Designing a minibinder for a Desmospora rhodanese, one trial at a time

The target is a rhodanese-related sulfurtransferase from the bacterium Desmospora; the sequence used here may be one domain of the full protein. Rhodanese enzymes typically move sulfur atoms using a reactive cysteine held in a loop.

Target sequence: MSQIREITAAMFADKIKKKELQHALLLDVREPREWKVYHVPGSVLIPLNSLSQRWPELEVGRELFVFCAHGVRSVYAVQWLAELKQWDLVHVNGGLAEVALHLEEKDLPPGADGSR

The binder is a 71-residue minibinder, a small protein built mostly of helices.

Starting binder sequence: DEEEDDPVTAADRAFYLRMLDLMGPHMARRYGPEAQEMVEQLKAFIRSGGEDDDAEIKRAMNQFMELMRDE

Co-folded model of the target and the binder:
Amino acid sequence: MSQIREITAAMFADKIKKKELQHALLLDVREPREWKVYHVPGSVLIPLNSLSQRWPELEVGRELFVFCAHGVRSVYAVQWLAELKQWDLVHVNGGLAEVALHLEEKDLPPGADGSR
Amino acid sequence: DEEEDDPVTAADRAFYLRMLDLMGPHMARRYGPEAQEMVEQLKAFIRSGGEDDDAEIKRAMNQFMELMRDE
Repeated sequence: MSQIREITAAMFADKIKKKELQHALLLDVREPREWKVYHVPGSVLIPLNSLSQRWPELEVGRELFVFCAHGVRSVYAVQWLAELKQWDLVHVNGGLAEVALHLEEKDLPPGADGSR
Repeated sequence: DEEEDDPVTAADRAFYLRMLDLMGPHMARRYGPEAQEMVEQLKAFIRSGGEDDDAEIKRAMNQFMELMRDE
């Protein structure tokens, strides 16, 4: 099972503000309706139910941050990913709801409608 | 993204069952034993479903994840 590290919502928000995440994969396991309201720019949306089919979109070897709205769904995502392969996993505690408390609205703009 | 004709593979079923196994205790704690029963009923459906149930399995899992949206 891969090592699963954790980051606080405040620290993750700080990395977003400082643009310190270019090296990383940012995996959002929320539903598309949540994404349309706001998202982390540069993140990949793979709803949890699609993860078994779409995980090949994730490049192995990069730091992989995993998050959802409140930090519960993403726990299950990281547990499953850790069973699947050797990843460099970081779970974002508290989810985007808590991350957003440390950001301005412009930092989390609405996501594109679907895969267009 | 709405590919109802895509099959639910054995790997997909294993994934769904694993997710429901992981989430079940949380659902029971948060929403009570009726939620755990719903999880067990969904697992039984996934195990027993035939080849023509794939779309309904996907729909049920999507509805379950909508319930989890507050998580």

The target site combines a loop with nearby helices. The loop runs from Cys68 through His70 and Gly71, and Val72 and Arg73 follow it. Tyr76 and Trp80 offer aromatic surface, Leu48 and Leu51 add greasy patches, and Asn49 and Ser52 can form hydrogen bonds. Charge is mixed: Arg33 and Arg73 are positive, while Glu31, Glu34 and Glu83 are negative.

Every structure and outcome below is computed, not measured, so real experiments could disagree. For the starting binder, the model settles on no reliable placement. Each trial is compared with the parent sequence, the best design so far.

Q: Trial 1 makes the replacement D70G in the loop at the binder's C-terminal end. What does losing this acidic side chain do?

A: It is predicted to be neutral, and the parent sequence stays as it is. Neither version has a dependable pose, so there are no contacts to explain the result.

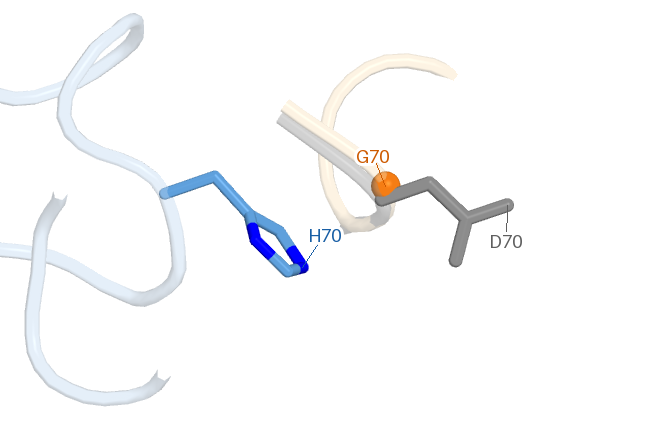
D70G in close-up, with the old side chain in gray, the new one in orange and the target's His70 in blue. Dashes in these pictures mark polar contacts in a single prediction; the discussion ignores those that don't recur across predictions.

Q: Trial 2 combines M23F and Y31H, both in helix 1, with D70G. How does the trio fare?

A: It is expected to hurt, and none of it is kept. With no trustworthy pose before or after, the contacts cannot say which replacement matters.

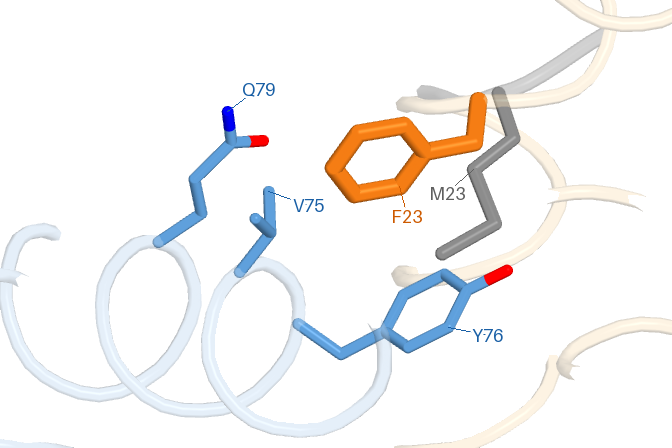
M23F in close-up, with the old binder laid onto the new pose and the target's Val75, Tyr76 and Gln79 drawn.

Q: Trial 3 pairs D12L in helix 1 with E71M at the C-terminal end. Do two greasy side chains in place of two acids suit the binder?

A: The modelled interface deteriorates, so both acids stay. Again there is no reliable pose to supply a reason.

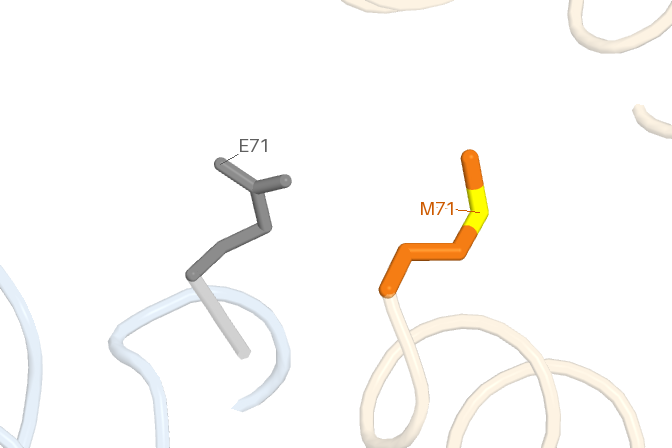
E71M in close-up, with the old binder laid onto the new pose and no target residue close enough to be drawn.

Q: Trial 4 makes a single replacement in helix 3, M65F. What does an aromatic ring do here?

A: It is predicted to be beneficial, and M65F joins the parent sequence. The model now settles on a placement, in which the binder's Phe65 rests against the target's Leu48 and Asn49. A flat, greasy ring plausibly suits that surface better than methionine's flexible chain.

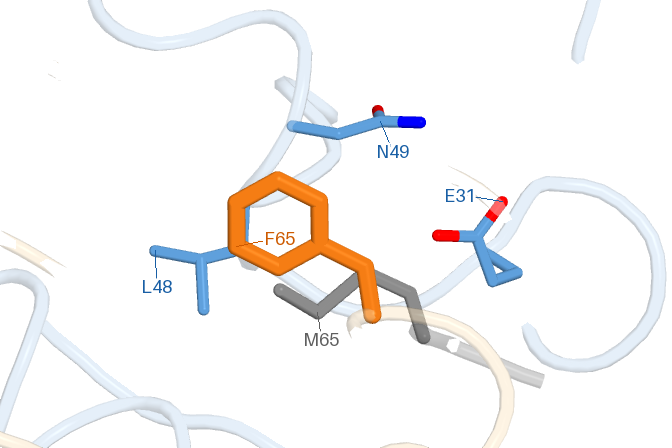
M65F in close-up, with the target's Glu31, Leu48 and Asn49 drawn.

Q: Trial 5 brings F15Y and R18P in helix 1 together with R69Q in helix 3. What happens when all three change?

A: The modelled interface deteriorates, and the parent sequence is retained. There, Phe15 packs against the target's Asn49, Leu51, Ser52 and Trp80. Arg18 lies on Trp80 and forms a salt bridge with Glu83. Arg69 touches Glu34 and Arg73 and hydrogen-bonds to Arg73 through its own backbone, though it also sits near the like-charged Arg33. The new version has no dependable pose. Proline tends to disrupt helices, which may contribute, but the three effects cannot be separated.

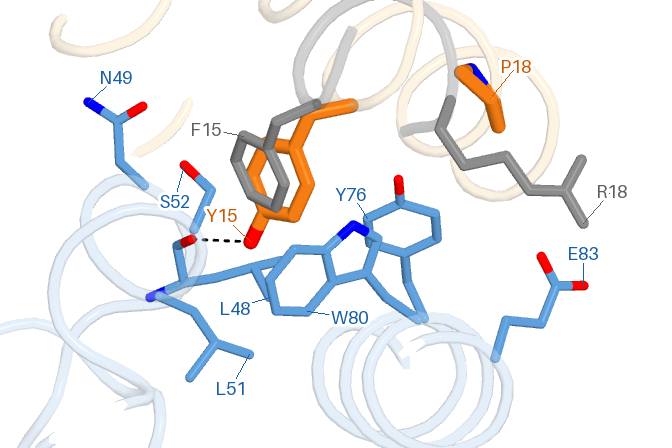
F15Y and R18P in close-up, with target residues including Asn49, Leu51, Trp80 and Glu83 drawn.

Q: Trial 6 tests M23L alone in helix 1. Can one greasy side chain stand in for another?

A: It is expected to hurt, so Met23 remains. Methionine packs against the target's Tyr76, whereas the leucine version has no reliable pose. Leucine is shorter and branched, so it may fill that space less well.

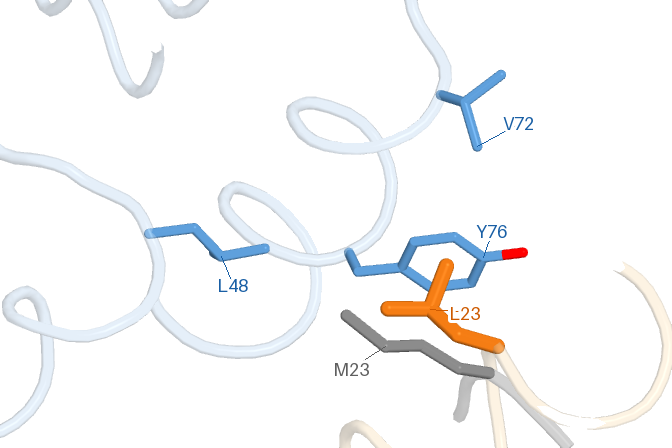
M23L in close-up, with the target's Leu48, Val72 and Tyr76 drawn.

Q: Trial 7 joins M19Y in helix 1 with E71Q at the C-terminal end. How does the pair do?

A: It is predicted to be strongly deleterious, and neither replacement is kept. In the parent sequence, Met19 packs on the target's Tyr76 and Trp80, while Glu71 touches Val72 and shares a backbone-to-backbone hydrogen bond with it. No trustworthy pose survives. Tyrosine may be too bulky at position 19, but the pair leaves this unproven.

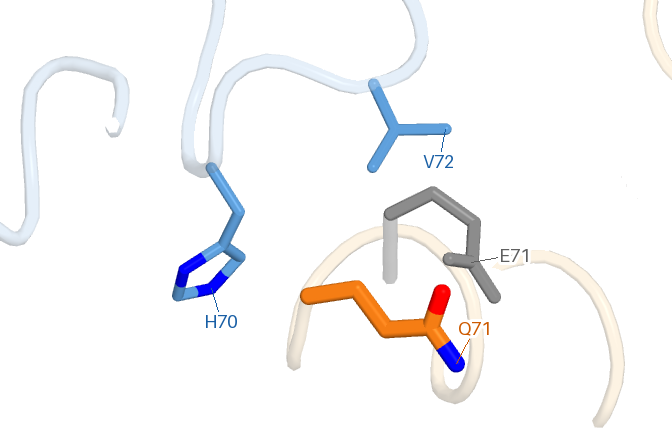
E71Q in close-up, with the target's His70 and Val72 drawn.

Q: Trial 8 trims two helix 1 side chains with R18A and M23I. What follows?

A: The modelled interface deteriorates, and both original residues stay. Arg18 had its salt bridge with the target's Glu83 and its contact with Trp80, and Met23 had its packing on Tyr76; the new version has no dependable pose. Alanine cannot form a salt bridge, which may be part of the cost, though M23I could share the blame.

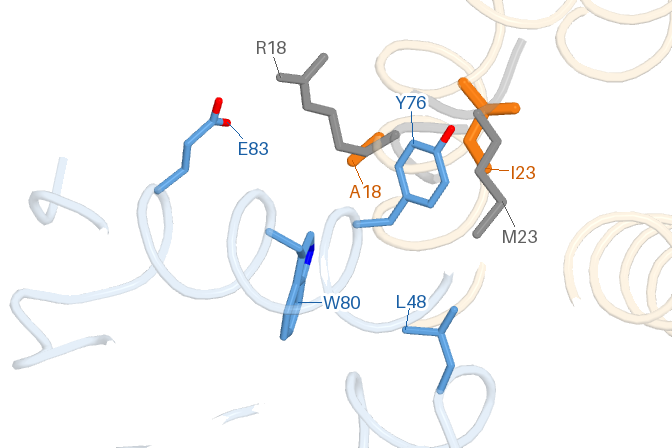
R18A and M23I in close-up, with the target's Leu48, Tyr76, Trp80 and Glu83 drawn.

Q: Trial 9 puts D1P at the binder's first residue and M68D in helix 3. Does the combination work?

A: It is expected to hurt, so the parent sequence is unchanged. Asp1 had no steady contact with the target, while Met68 packed on Tyr76. The new pose is unreliable. A negative charge may sit poorly beside that aromatic ring, but D1P changed at the same time.

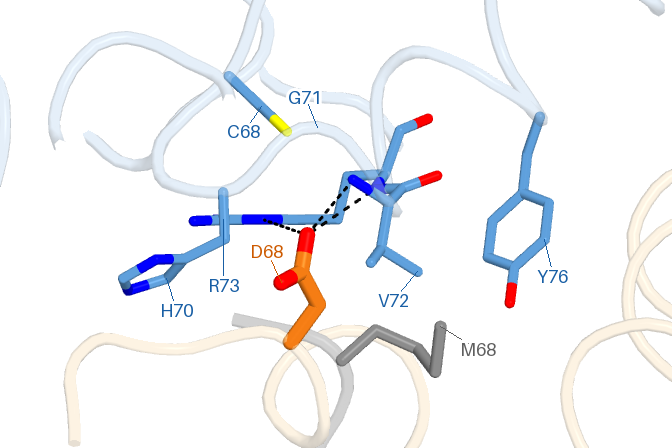
M68D in close-up, with target residues including Val72, Arg73 and Tyr76 drawn.

Q: Trial 10 makes three replacements: A11Q in helix 1, and K58R and R69E in helix 3. What does the set achieve?

A: The modelled interface improves, and all three are carried forward. Gln11, where alanine had no steady contact, now hydrogen-bonds through its side chain to the backbone of the target's Ser52. Arg58 only grazes Asn49. Glu69 forms a salt bridge with Arg33 and still packs on Arg73, though it lies near the acidic Glu31 and Glu34. Elsewhere, Phe15 gains contact with Leu48, and Tyr16 packs on and hydrogen-bonds to Asn49. Replacing repulsion from Arg33 with attraction is a likely help, but the credit belongs to the set.

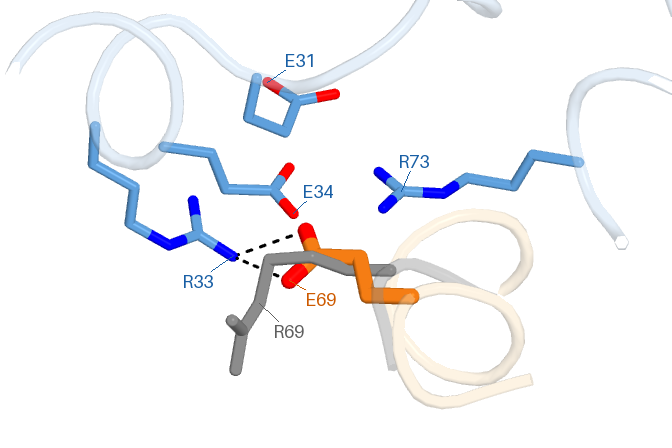
R69E in close-up, with the target's Glu31, Arg33, Glu34 and Arg73 drawn.

Q: Trial 11 pairs E3L near the start of the binder with N62R in helix 3. How do they change the picture?

A: Together they are predicted to be beneficial, and both are kept. Glu3 had only a faint contact with the target's Arg116; Leu3 packs on Arg54. Arg62 gives up asparagine's hydrogen bond to Asn49 and keeps only a light touch. Meanwhile, Arg58 gains a hydrogen bond to Asn49 through its backbone. Glu69 gives up its salt bridge with Arg33 and hydrogen-bonds to the backbone of His70, while Glu66 now lies near the like-charged Glu31. With gains and losses mixed, the contacts only partly explain the result.

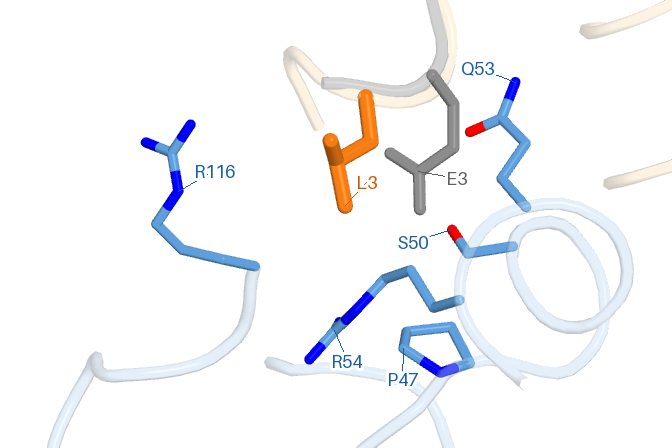
E3L in close-up, with target residues including Arg54 and Arg116 drawn.

Q: Trial 12 changes two helix 3 arginines with R58K and R62V. Are these milder side chains tolerated?

A: They are predicted to be strongly deleterious, so both arginines stay. Lys58 loses the backbone hydrogen bond to the target's Asn49 and merely grazes it, although Val62 packs on that same residue. The lost hydrogen bond may matter, but it seems a small change for so large a drop, and the pair cannot be split.

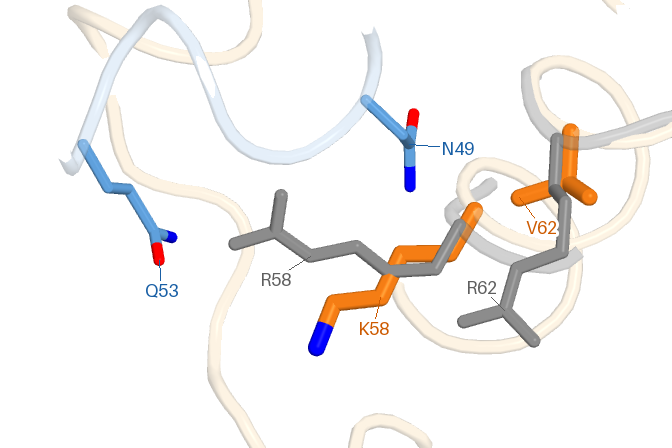
R58K and R62V in close-up, with the target's Asn49 and Gln53 drawn.

Q: Trial 13 makes one replacement in helix 3, M68S. What does a small polar residue do where methionine packed?

A: The modelled interface improves, and M68S enters the parent sequence. Met68 had packed on the target's Val72 and Tyr76, while Ser68 only brushes Val72 and Arg73. The neighboring Glu69 gains a side-chain hydrogen bond to the backbone of Gly71. The smaller serine may give that neighbor more room, which could outweigh the lost packing.

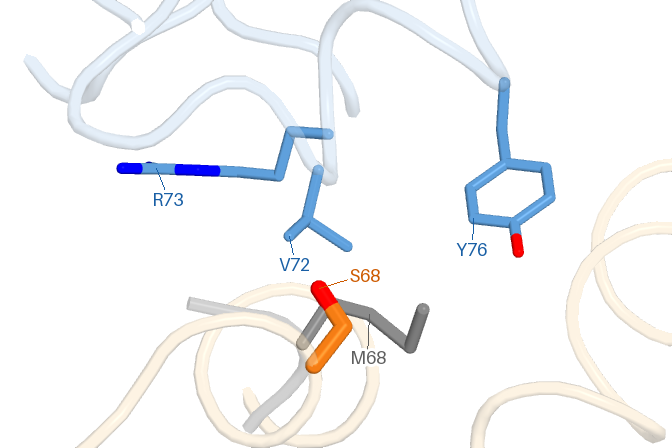
M68S in close-up, with the target's Val72, Arg73 and Tyr76 drawn.

Q: Trial 14 returns to M23L, now in the updated parent sequence. Does the new background change the answer?

A: This time it is expected to hurt badly, and Met23 stays. Leu23 still packs on the target's Tyr76, but Met19 loses contact with Leu48 and His26 loses contact with Tyr76. Leucine's different shape may disturb how the helix settles.

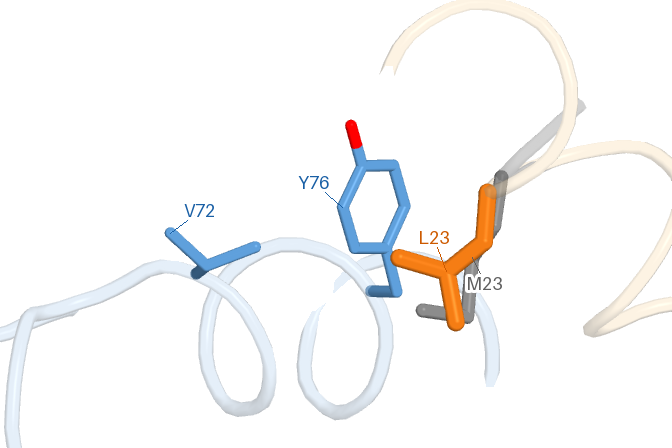
M23L in close-up in the updated design, with the target's Val72 and Tyr76 drawn.

Q: Trial 15 combines Q11I and F15L in helix 1 with E69D in helix 3. What becomes of the interface?

A: It deteriorates sharply in the model, and all three are dropped. Gln11 had bonded to the backbone of the target's Ser52, and Phe15 had packed on Leu48, Leu51, Ser52 and Trp80. Glu69 had reached the backbone of His70, Gly71, Val72 and Arg73, with a salt bridge to Arg73 as well. None of this survives in a dependable pose. Aspartate is shorter than glutamate and may not reach as far, but no single replacement can be blamed.

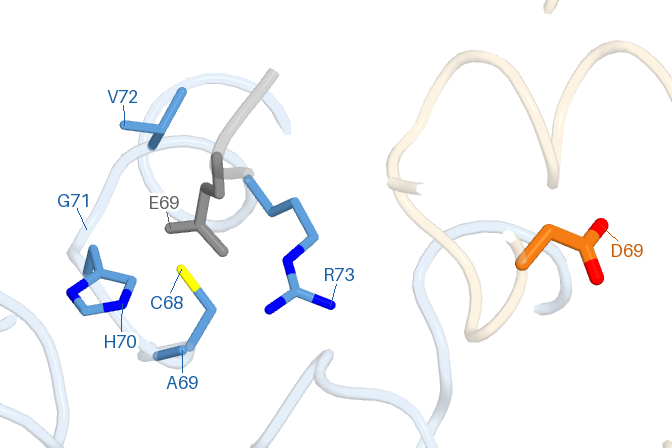
E69D in close-up, with the variant laid onto the earlier design's pose and target residues including His70, Gly71 and Arg73 drawn.

Q: Trial 16 makes D70G and E71L together at the C-terminal end. Can residues at the edge matter?

A: The pair is predicted to be beneficial, and both are carried forward. Yet neither position has a steady contact with the target, before or after. Elsewhere, Phe65 gains packing on Arg73, while Glu66 comes near the like-charged Glu34. These contacts do not clearly explain the gain.

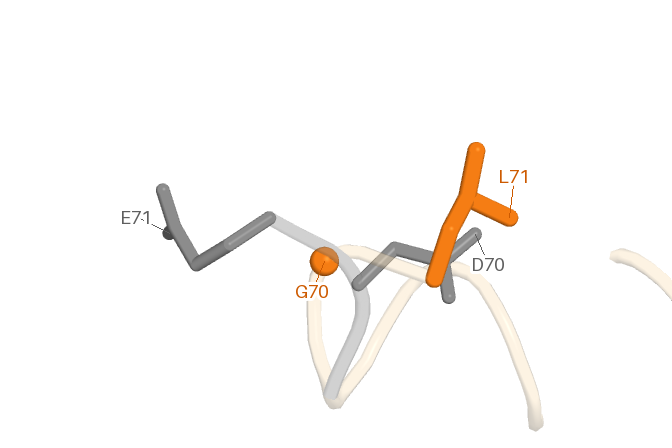
D70G and E71L in close-up, with the old binder laid onto the new pose and no target residue close enough to be drawn.

Q: Trial 17 tests F15M alone in helix 1. Is a flexible greasy chain as good as a ring?

A: It is predicted to be highly deleterious, so Phe15 stays. Met15 still packs on the target's Leu51, Ser52 and Trp80 but loses Leu48. Contacts also disappear elsewhere: His26 with Tyr76, Phe65 with Asn49, and Glu66's packing on Glu31. Leu22 gains only Gln79. Methionine has no aromatic ring, and that probably costs packing here.

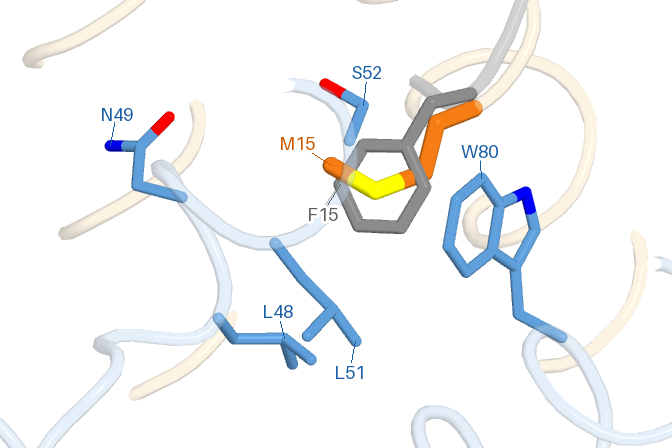
F15M in close-up, with target residues including Leu48, Leu51 and Trp80 drawn.

The best design is therefore the parent sequence that came out of trial 16. It carries E3L, A11Q, K58R, N62R, M65F, M68S, R69E, D70G and E71L. It is predicted to be far better than the start, with a confidently modelled interface.

Final binder sequence: DELEDDPVTAQDRAFYLRMLDLMGPHMARRYGPEAQEMVEQLKAFIRSGGEDDDAEIRRAMRQFFELSEGL

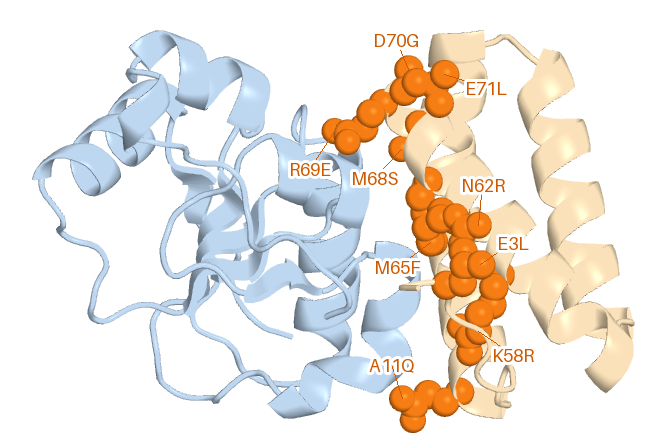
The whole final complex, with the target in pale blue, the binder in pale orange and the side chains that differ from the start shown as orange spheres.

What does this target want from a binder? The predictions favor a greasy helix 1 face against Leu48, Leu51, Tyr76 and Trp80. Phenylalanine at position 15 is the clearest need, since methionine alone is much worse. Methionine suits position 23: leucine alone fails in two backgrounds, and phenylalanine and isoleucine fail in combinations. Met19 also looks worth keeping, though its one test was paired. Around that face, Arg18 pairs with Glu83, and Gln11, Asp12 and Tyr16 supply hydrogen bonds to Ser52, Gln53 and Asn49.

On helix 3, the predictions favor an aromatic ring at position 65 and a small, uncharged serine at position 68. Glutamate suits position 69, where it meets Arg73 and the loop backbone, though it arrived with other replacements. Arginines at 58 and 62 look better than the lysine and valine pair. What to avoid is proline or alanine at position 18, shortened or reshaped side chains against Tyr76 and Trp80, and acid at position 68, with the caution that the tests at 18 and the acid at 68 came in combinations. The C-terminal end can matter too, even without touching the target.